The surface that this nanobody covers belongs to a LytTR family transcriptional regulator from Emticicia, and is made mostly of beta strands, together with a few residues in nearby loops. Every structure and every effect on binding described here is computed, with nothing measured.

The target, which may be a single domain of the protein: MMIQEPLLQLGWRTKIDPFTILFMRADSNYTEVHLNNGNMILSATSLGRLAKRLPSCQFIRPNRSVLVNLDFLTEYQRRDKSIKLNNNEVIQVSRRRTKQVTRSINTY

The starting nanobody (VHH): QVQLQESGGGLVQAGGSLRLSCVASGRTFSLIGRVWFRQAPGKERKFVAAILDDDIVYAESVKGRFTISRDNAKNTVHLQMNSLKPEDTAVYYCHSNLEETFQNYWGKGTQVTVSS

Predicted complex (target, then binder):
């Protein structure tokens, strides 16, 4: 049995499966949506608004600019406050978010 | 397949203007948006401007100087670049995604050189 998850709408005609998102990065007034297949899509919707539409148990926000899918996290280096994804992308965890990020990773 | 082709680059004096074009050809019916990026020598490719559905987005460094527009009849997107500066010197790339698969498509780029 397959549970159908709601699609994430990035624009008028653009919808994606949230499980394919590797990470998202805010830049100025747009969001880069990076997919696990290596493709990247731009959205005019802010990272904060997109994050509210995603399951909070599957996505974490290590800093104000990046949202990460926990399915693709491969390392968490607490000493360096860094997260590594399966594409070798390294993302810094901000000081104020360290405790919540640690809790989310440990309970995933 | 989809192909994107940029044109309109060249050499211009600071303060001058150029108009870039990006023409899409092939099976273009499902392209999502059209985005301009630029890459200066030795630097990472950076966002410039985009038409994403009905939204237009500009990088802060080009707001007020660059204007992106679309000609749907010709499947073409233009970037009007005014008040050009030496720091605008770069290869300008056109980018889009295929709707269903989100496959990326990139043009080969067009050189813009702004002399002081």
């Amino acid at each position: 049995m397959m549970i159908q998850e709601p699609l994430l709408q990035l624009g008028w005609r653009t919808k994606i499966d949230p499980f394919t998102i590797l990470f998202m990065r805010a830049d100025s007034n747009y969001t880069e949506v990076h997919l696990n297949n290596g493709n990247m899509i731009l959205s005019a919707t802010s990272l904060g608004r997109l994050a509210k539409r995603l399951p909070s148990c599957q996505f974490i926000r290590p800093n104000r600019s990046v949202l990460v899918n926990l399915d693709f996290l491969t390392e968490y280096q607490r000493r360096d406050k860094s997260i590594k994804l399966n594409n070798n992308e390294v993302i810094q965890v901000s000081r104020r978010r360290t405790k919540q990020v640690t809790r989310s990773i440990n309970t995933y | 397949q989809v192909q994107l082709q940029e044109s309109g680059g060249g050499l211009v004096q600071a303060g001058g203007s150029l108009r870039l074009s990006c023409v899409a050809s092939g099976r273009t019916f499902s392209l999502i948006g059209r985005v301009w990026f630029r890459q200066a020598p030795g630097k990472e490719r950076k966002f410039v401007a985009a038409i994403l559905d009905d939204d237009i987005v500009y990088a802060e460094s080009v707001k007020g100087r660059f204007t992106i527009s679309r000609d749907n009849a010709k499947n073409t997107v233009h970037l009007q670049m005014n008040s050009l500066k030496p720091e605008d010197t770069a290869v300008y790339y056109c980018h889009s995604n295929l709707e269903e698969t989100f496959q990326n498509y990139w043009g080969k780029g067009t050189q813009v050189t702004v002399s002081s």

Residues are numbered sequentially along each chain, not by an antibody scheme. All changes are in the binder, whose three variable loops are CDR1, CDR2 and CDR3. Each variant is made from the running best and compared with it, beginning with the starting design.

## Leucine at 104

What happens when N104L replaces a polar amide in CDR3 with a hydrocarbon side chain of similar size?

Result: The variant comes out far behind in the prediction and is dropped. The binder's Asn104 lies against target Asn39 and hydrogen bonds both to it and to the backbone of target Met40. With leucine, the nanobody cannot be placed reliably, plausibly because this side chain offers the strand no hydrogen bond.

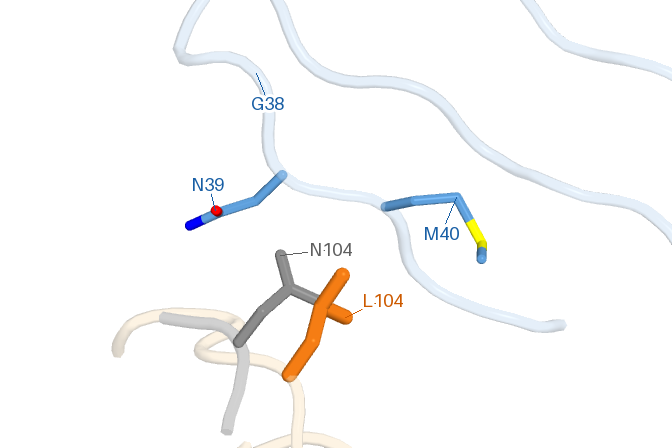
N104L beside target Gly38, Asn39 and Met40, with the old side chain in gray, the new one in orange and the target's residues in blue. Here and below, any dashes link polar atoms that lie close in one sampled model; only those that persist from model to model count as bonds in the text.

## Tryptophan at 99

How does the design respond to E99W, which trades a CDR3 acid for a large aromatic group?

Result: This change is predicted to be very harmful, so the starting design stays. The binder's Glu99 forms a salt bridge with target Arg13, whereas the variant has no dependable binding position. The lost charge, the added bulk or both could be responsible.

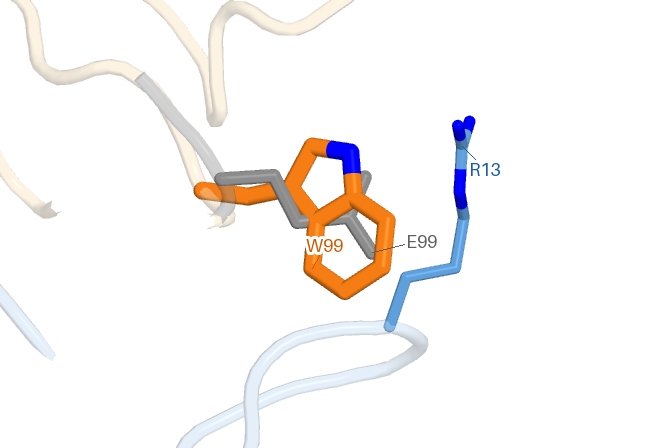
E99W, shown with target Arg13.

## Glutamate at 53

What does D53E do by lengthening a CDR2 acid by one carbon?

Result: It comes out ahead in the prediction and becomes the running best. Asp53 touches only Trp12 on the target, bonding to its backbone. Glu53 keeps those contacts, meets target Gly11, and adds hydrogen bonds to target Thr14 and the Arg13 backbone. The extra reach probably lets the carboxylate engage more of this loop. Elsewhere, binder Glu99 settles against target Arg13, while binder Phe102 gains contact with target Thr14 and loses a backbone bond to Asn39.

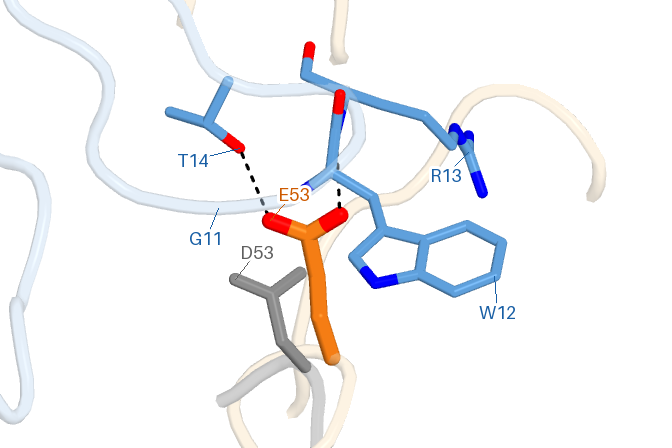
D53E alongside target Gly11, Trp12, Arg13 and Thr14.

## Serine at 52

What follows when L52S makes the neighbouring CDR2 residue small and polar?

Result: The prediction puts this variant far behind, and Leu52 is retained. The leucine rests on target Leu42 and Ser43, and with serine no convincing complex emerges. Serine is likely too small and too polar to cover that patch.

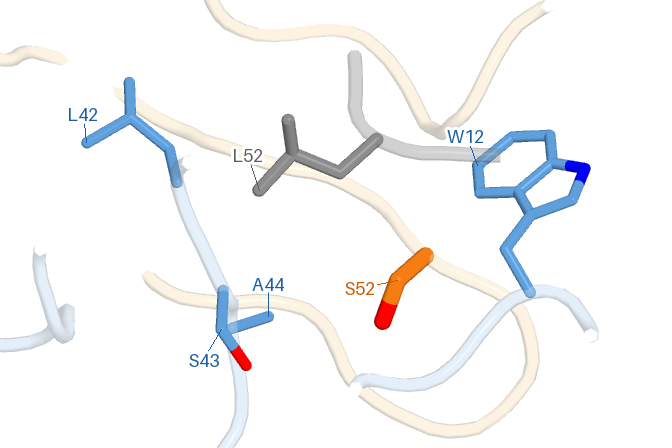
L52S among target Trp12, Leu42, Ser43 and Ala44.

## Histidine at 58

How does Y58H, a smaller ring in CDR2, compare?

Result: It is predicted to be harmful and is not kept. Either residue hydrogen bonds through its backbone to target Asn29. Farther away, binder Glu99 loses its salt bridge and packing with target Arg13, which may contribute, though the local contacts offer no explanation.

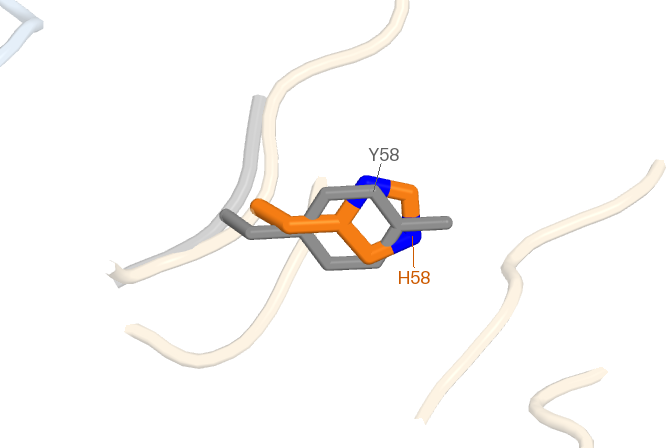
Y58H, with no target residue near enough to be drawn.

## Phenylalanine at 58

What if Y58F removes only the tyrosine's hydroxyl?

Result: The variant comes out behind in the prediction, leaving Tyr58 in place. The backbone bond to target Asn29 survives, so the contacts do not account for the decline. The hydroxyl might matter within the nanobody itself.

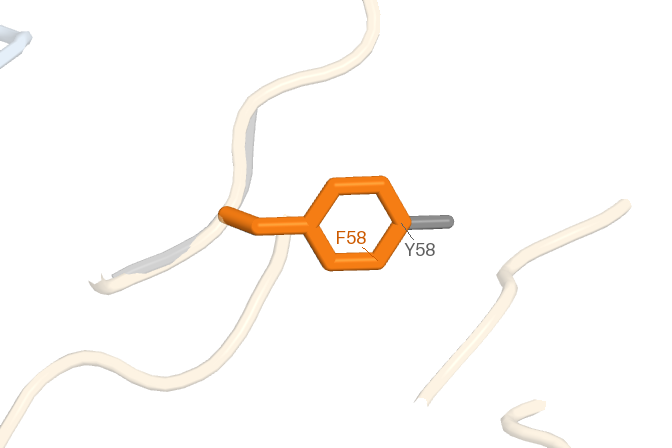
Y58F, without any target residue in drawing range.

## Leucine at 102

What is the effect of F102L, which keeps this CDR3 position hydrophobic but removes its ring?

Result: The change is predicted to be harmful and is set aside. Phe102 spans target Thr14, Ile16, Leu35 and Ile41, a largely nonpolar patch. Leucine holds the last three but misses Thr14, suggesting that it fills the space less completely.

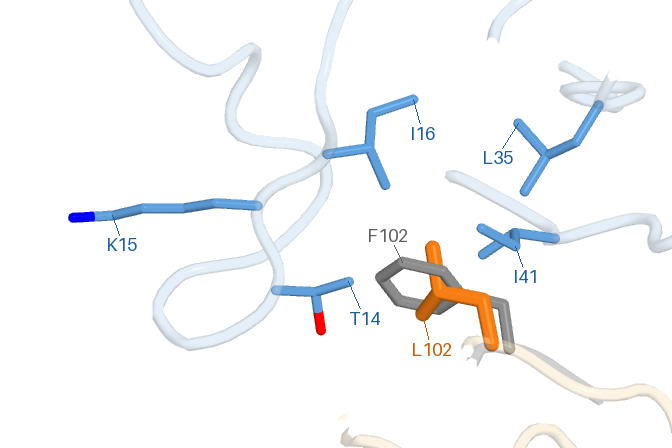
F102L facing target Thr14, Lys15, Ile16, Leu35 and Ile41.

## Serine at 102

How does F102S fare, with a short hydroxyl side chain at the same position?

Result: It falls far behind in the prediction, and Phe102 stays. Of the four target residues under the ring, serine reaches only Ile41. The larger penalty than with leucine fits the idea that this patch needs hydrophobic cover.

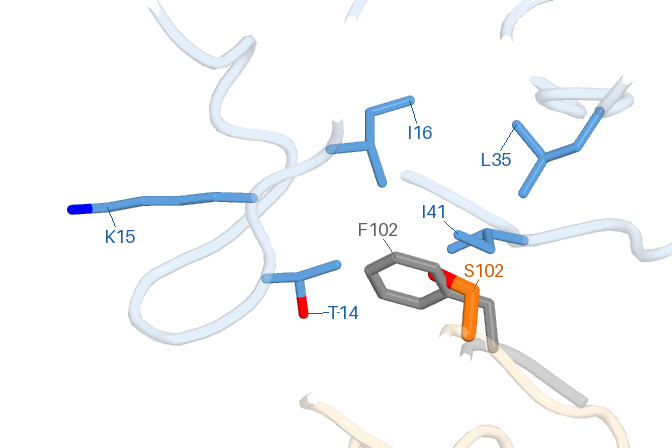
F102S with target Thr14, Lys15, Ile16, Leu35 and Ile41.

## Positions 29, 99 and 104

What comes of F29Y + E99D + N104H, which adds a hydroxyl in CDR1 and puts a shorter acid and a polar ring in CDR3?

Result: Together they are predicted to be very harmful, and none is kept. In the running best, Phe29 grazes target Arg13, Glu99 pairs with that arginine, and Asn104 bonds to target Asn39 and Met40. The variant yields no trustworthy arrangement on the target. Disturbing two polar contact points at once is a possible cause, but no single change can be blamed.

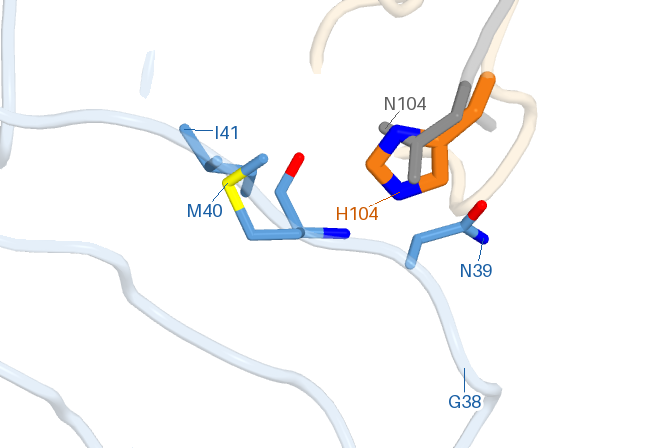
N104H near target Gly38, Asn39, Met40 and Ile41, with the variant laid onto the earlier design's pose.

## Positions 30, 103 and 104

How do the new charges of S30D + Q103R + N104D affect the design?

Result: The combination comes out behind in the prediction and is discarded. Asp30 loses the serine's faint contact with target Arg13, and Arg103, like the glutamine, only brushes target Asn39. Asp104 preserves the asparagine's contacts with target Asn39 and Met40. Binder Phe102 regains its backbone bond to Asn39, while binder Val35 leaves target Leu42. These mixed shifts do not identify a cause.

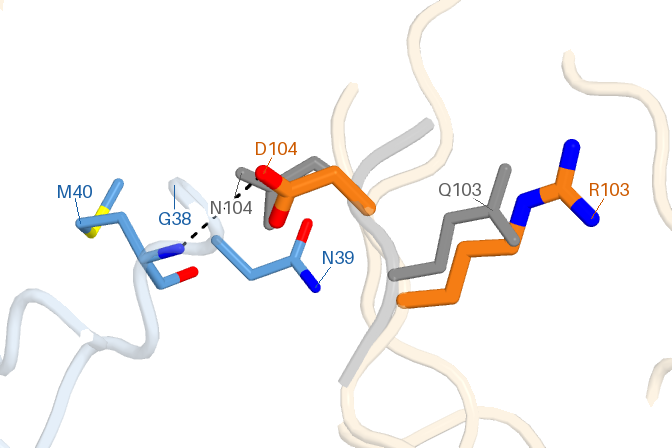
Q103R + N104D next to target Gly38, Asn39 and Met40.

## Asparagine at 33

What happens when G33N gives a CDR1 glycine a polar side chain?

Result: The change is predicted to be helpful, and it joins D53E in the running best. Gly33 has no lasting contact with the target, but Asn33 hydrogen bonds to the backbone of target Leu42. A compact amide appears well suited to the strand's available backbone groups.

Nearby, binder Ile32 now meets target Ile41, and binder Asp54 touches target Gly11 and bonds to the Trp12 backbone. In exchange, binder Glu53 loses its bond to the backbone of target Arg13, and binder Asp55 leaves target Ala44.

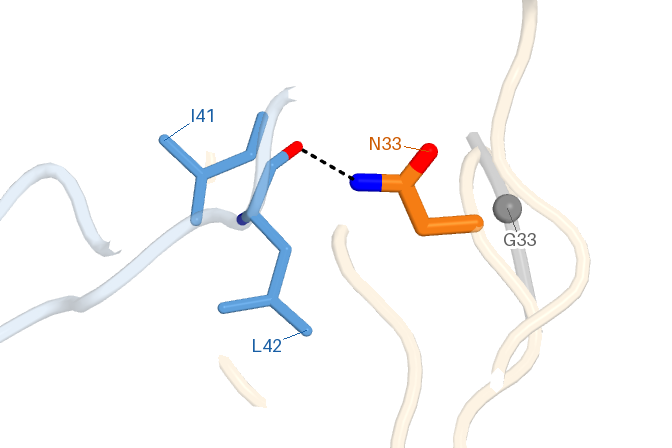
G33N beside target Ile41 and Leu42.

## Methionine at 102

Where does F102M leave the design, with a flexible sulfur-containing chain replacing the ring?

Result: It is predicted to be harmless, finishing about level, so the running best keeps Phe102. Methionine covers the same target residues, Thr14, Ile16, Leu35 and Ile41, which suggests that hydrophobic reach matters more than aromatic character. Binder Glu53 recovers its bond to the backbone of target Arg13, while binder Ile32 loses target Ile41.

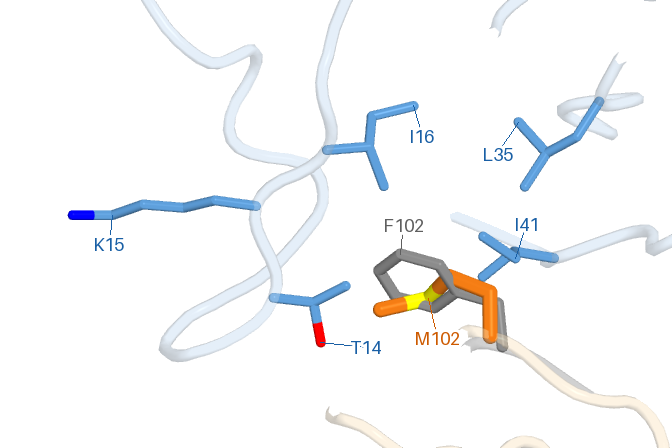
F102M over target Thr14, Lys15, Ile16, Leu35 and Ile41.

## Lysine at 52

What does L52K do by bringing a long, positively charged side chain into CDR2?

Result: The variant lands far behind in the prediction and is dropped. Leu52 here covers target Leu42, Ser43 and Ala44, and with lysine the binding position becomes uncertain. Burying a charge there is probably costly. Taken with the serine variant, this points to a need for a nonpolar residue.

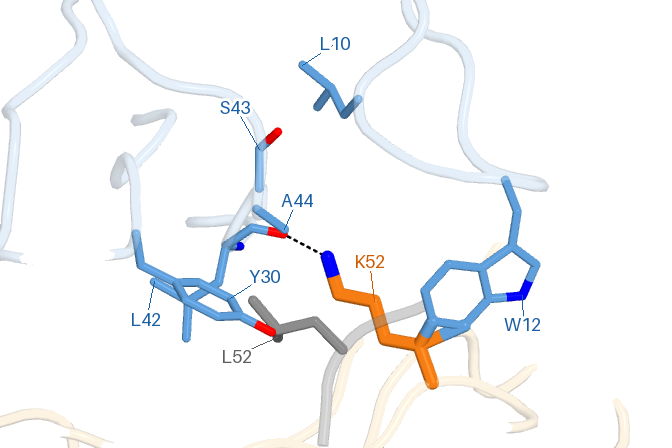
L52K amid target Leu10, Trp12, Tyr30, Leu42, Ser43 and Ala44.

## Phenylalanine at 33

How does N33F fare, exchanging the CDR1 amide for an aromatic ring?

Result: It is predicted to be very harmful, and Asn33 remains. The ring lies against target Thr14 and Ile41 but cannot make the hydrogen bond to the Leu42 backbone. Binder Glu53 gains bonds to the target backbone from Trp12 to Thr14, yet loses its salt bridge with Arg13. Binder Ile32 and Asp54 lose target Ile41 and Gly11, respectively. The ring may be displacing its neighbours as well as costing a bond.

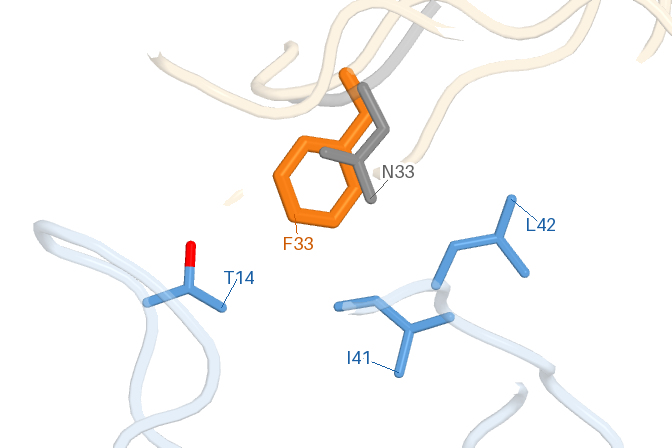
N33F against target Thr14, Ile41 and Leu42.

## Tyrosine at 53

What follows from E53Y, which swaps a CDR2 carboxylate for a phenol ring?

Result: This variant comes out far behind in the prediction and is not kept. Tyrosine leans on target Trp12 and Arg13 but lacks the glutamate's salt bridge to Arg13 and hydrogen bond to Thr14. Binder Asp54 also lets go of target Gly11 and Trp12. Contacts gained by binder Asp55 with target Ala44, and binder Tyr58 with target Asn29, apparently cannot make up for the lost polar network.

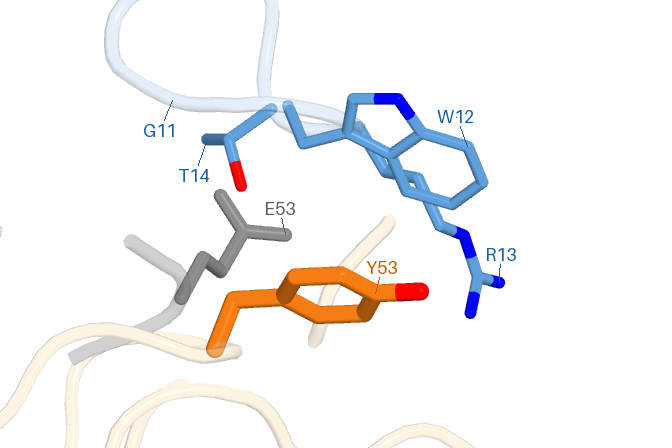
E53Y by target Gly11, Trp12, Arg13 and Thr14.

## Positions 99, 102 and 103

What comes of E99L + F102L + Q103E, which places two leucines and a new acid in CDR3?

Result: The combination comes out ahead in the prediction, and all three changes enter the running best. Leu99 rests against target Arg13 in place of the salt bridge. Leu102 holds target Ile16 and Leu35 but gives up Thr14 and Ile41, and Glu103 only skims target Asn39, as the glutamine does.

Binder Glu53 gains packing against target Arg13 and a bond to its backbone, so the arginine may now be well served by one acid and one nonpolar neighbour. No single change can be credited. F102L alone is predicted to be harmful in an earlier design, so its cost may be offset or altered here.

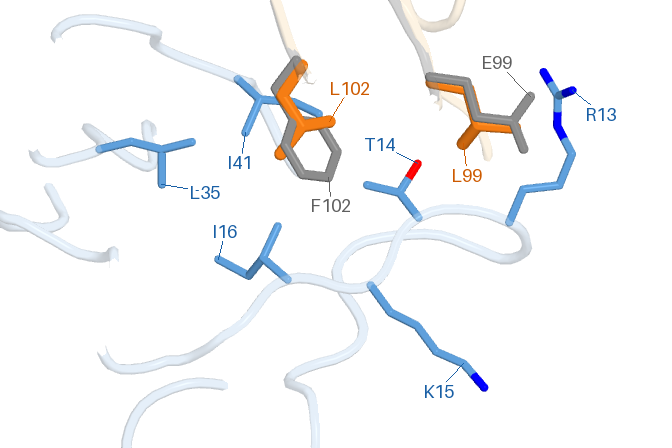
E99L + F102L with target Arg13, Thr14, Lys15, Ile16, Leu35 and Ile41.

## Phenylalanine at 53

What is the effect of E53F, which makes this CDR2 side chain wholly nonpolar?

Result: The change is predicted to be very harmful, so Glu53 stays. Phenylalanine touches target Leu10, Gly11, Trp12 and Thr14, but the salt bridge and hydrogen bonds of the glutamate disappear. Binder Leu31 loses its backbone bond to target Arg13, and binder Asp54 loses target Gly11 and Trp12, although binder Asp55 gains target Ala44. As with tyrosine, ring packing seems a poor substitute for polar bonds to this loop.

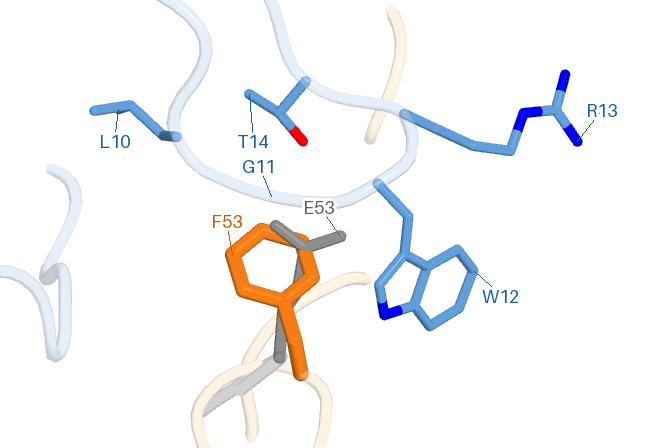
E53F near target Leu10, Gly11, Trp12, Arg13 and Thr14.

## Tyrosine at 104

How does the design respond to N104Y, a larger side chain with a polar tip?

Result: The prediction puts it behind, and Asn104 is retained. Tyrosine still lies against target Asn39, but the hydrogen bonds to Asn39 and Met40 are gone. Binder Leu31 and Ile32 also lose target Arg13 and Ile41, respectively. A short polar group probably suits the spacing of this strand better.

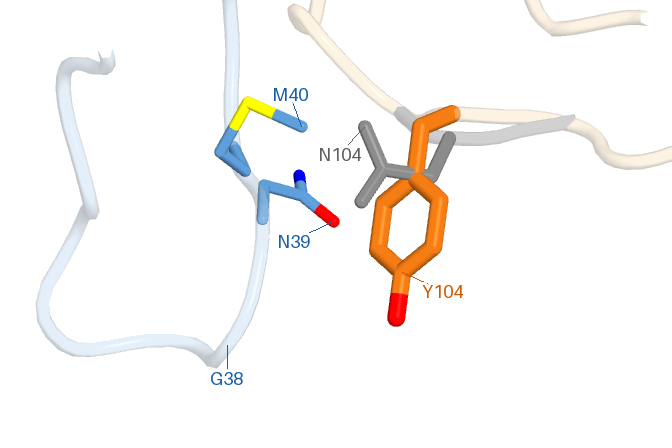
N104Y alongside target Gly38, Asn39 and Met40.

## Glycine at 33

What happens when N33G restores the original CDR1 residue in the present design?

Result: The variant comes out behind in the prediction and is set aside. The bond to the backbone of target Leu42 disappears, as does the contact between binder Ile32 and target Ile41. Binder Phe37, Asp55 and Leu102 pick up target Met40, Ala44 and Ile41, respectively, without closing the gap. This supports the inference that the asparagine's hydrogen bond is useful with either version of CDR3.

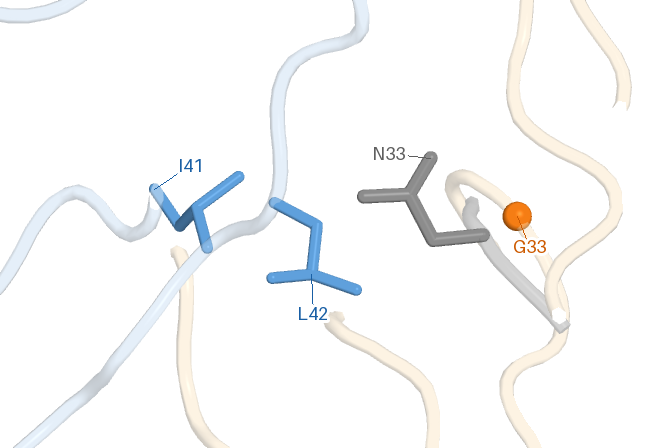
N33G next to target Ile41 and Leu42.

## The overall best

The best design carries G33N + D53E + E99L + F102L + Q103E. It comes out far ahead of the start in the prediction, and its interface is modelled with confidence.

Its sequence: QVQLQESGGGLVQAGGSLRLSCVASGRTFSLINRVWFRQAPGKERKFVAAILEDDIVYAESVKGRFTISRDNAKNTVHLQMNSLKPEDTAVYYCHSNLLETLENYWGKGTQVTVSS

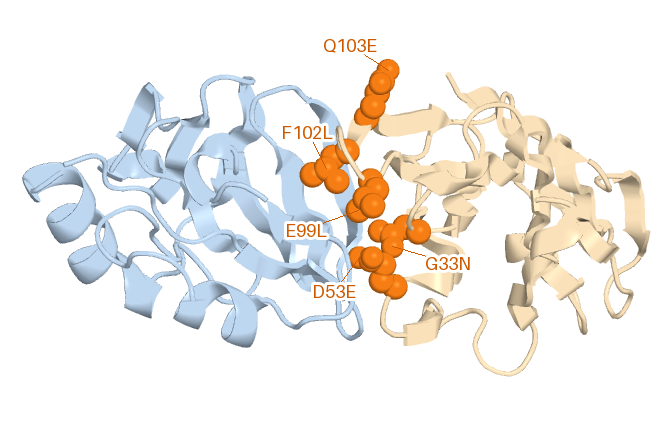
The whole final complex, with the target in pale blue, the binder in pale orange and the side chains that differ from the start as orange spheres.

## What does this target want from a binder?

The predictions favor polar side chains of the right length wherever the target offers its backbone. On the binder, that means glutamate at 53 for the target stretch from Gly11 to Thr14, asparagine at 33 for target Leu42, and asparagine at 104 for target Asn39 and Met40.

They also favor hydrophobic cover in two places. Binder Leu52 lies over target Leu42 to Ala44, and binder position 102 faces target Ile16 and Leu35. At 102, phenylalanine and methionine do about equally well, while leucine comes out ahead only together with Leu99 and Glu103. That combination shows that binder position 99 need not be acidic, at least while Glu53 pairs with target Arg13. Binder Tyr58 is preferred to histidine or phenylalanine, for reasons the contacts leave unclear.

The binder choices predicted to be harmful include aromatic rings at 33, 53 and 104, leucine at 104, tryptophan at 99, serine or lysine at 52, and serine at 102. Above all, the predictions argue against giving up a well-placed hydrogen bond to the target's backbone for the extra surface of a ring.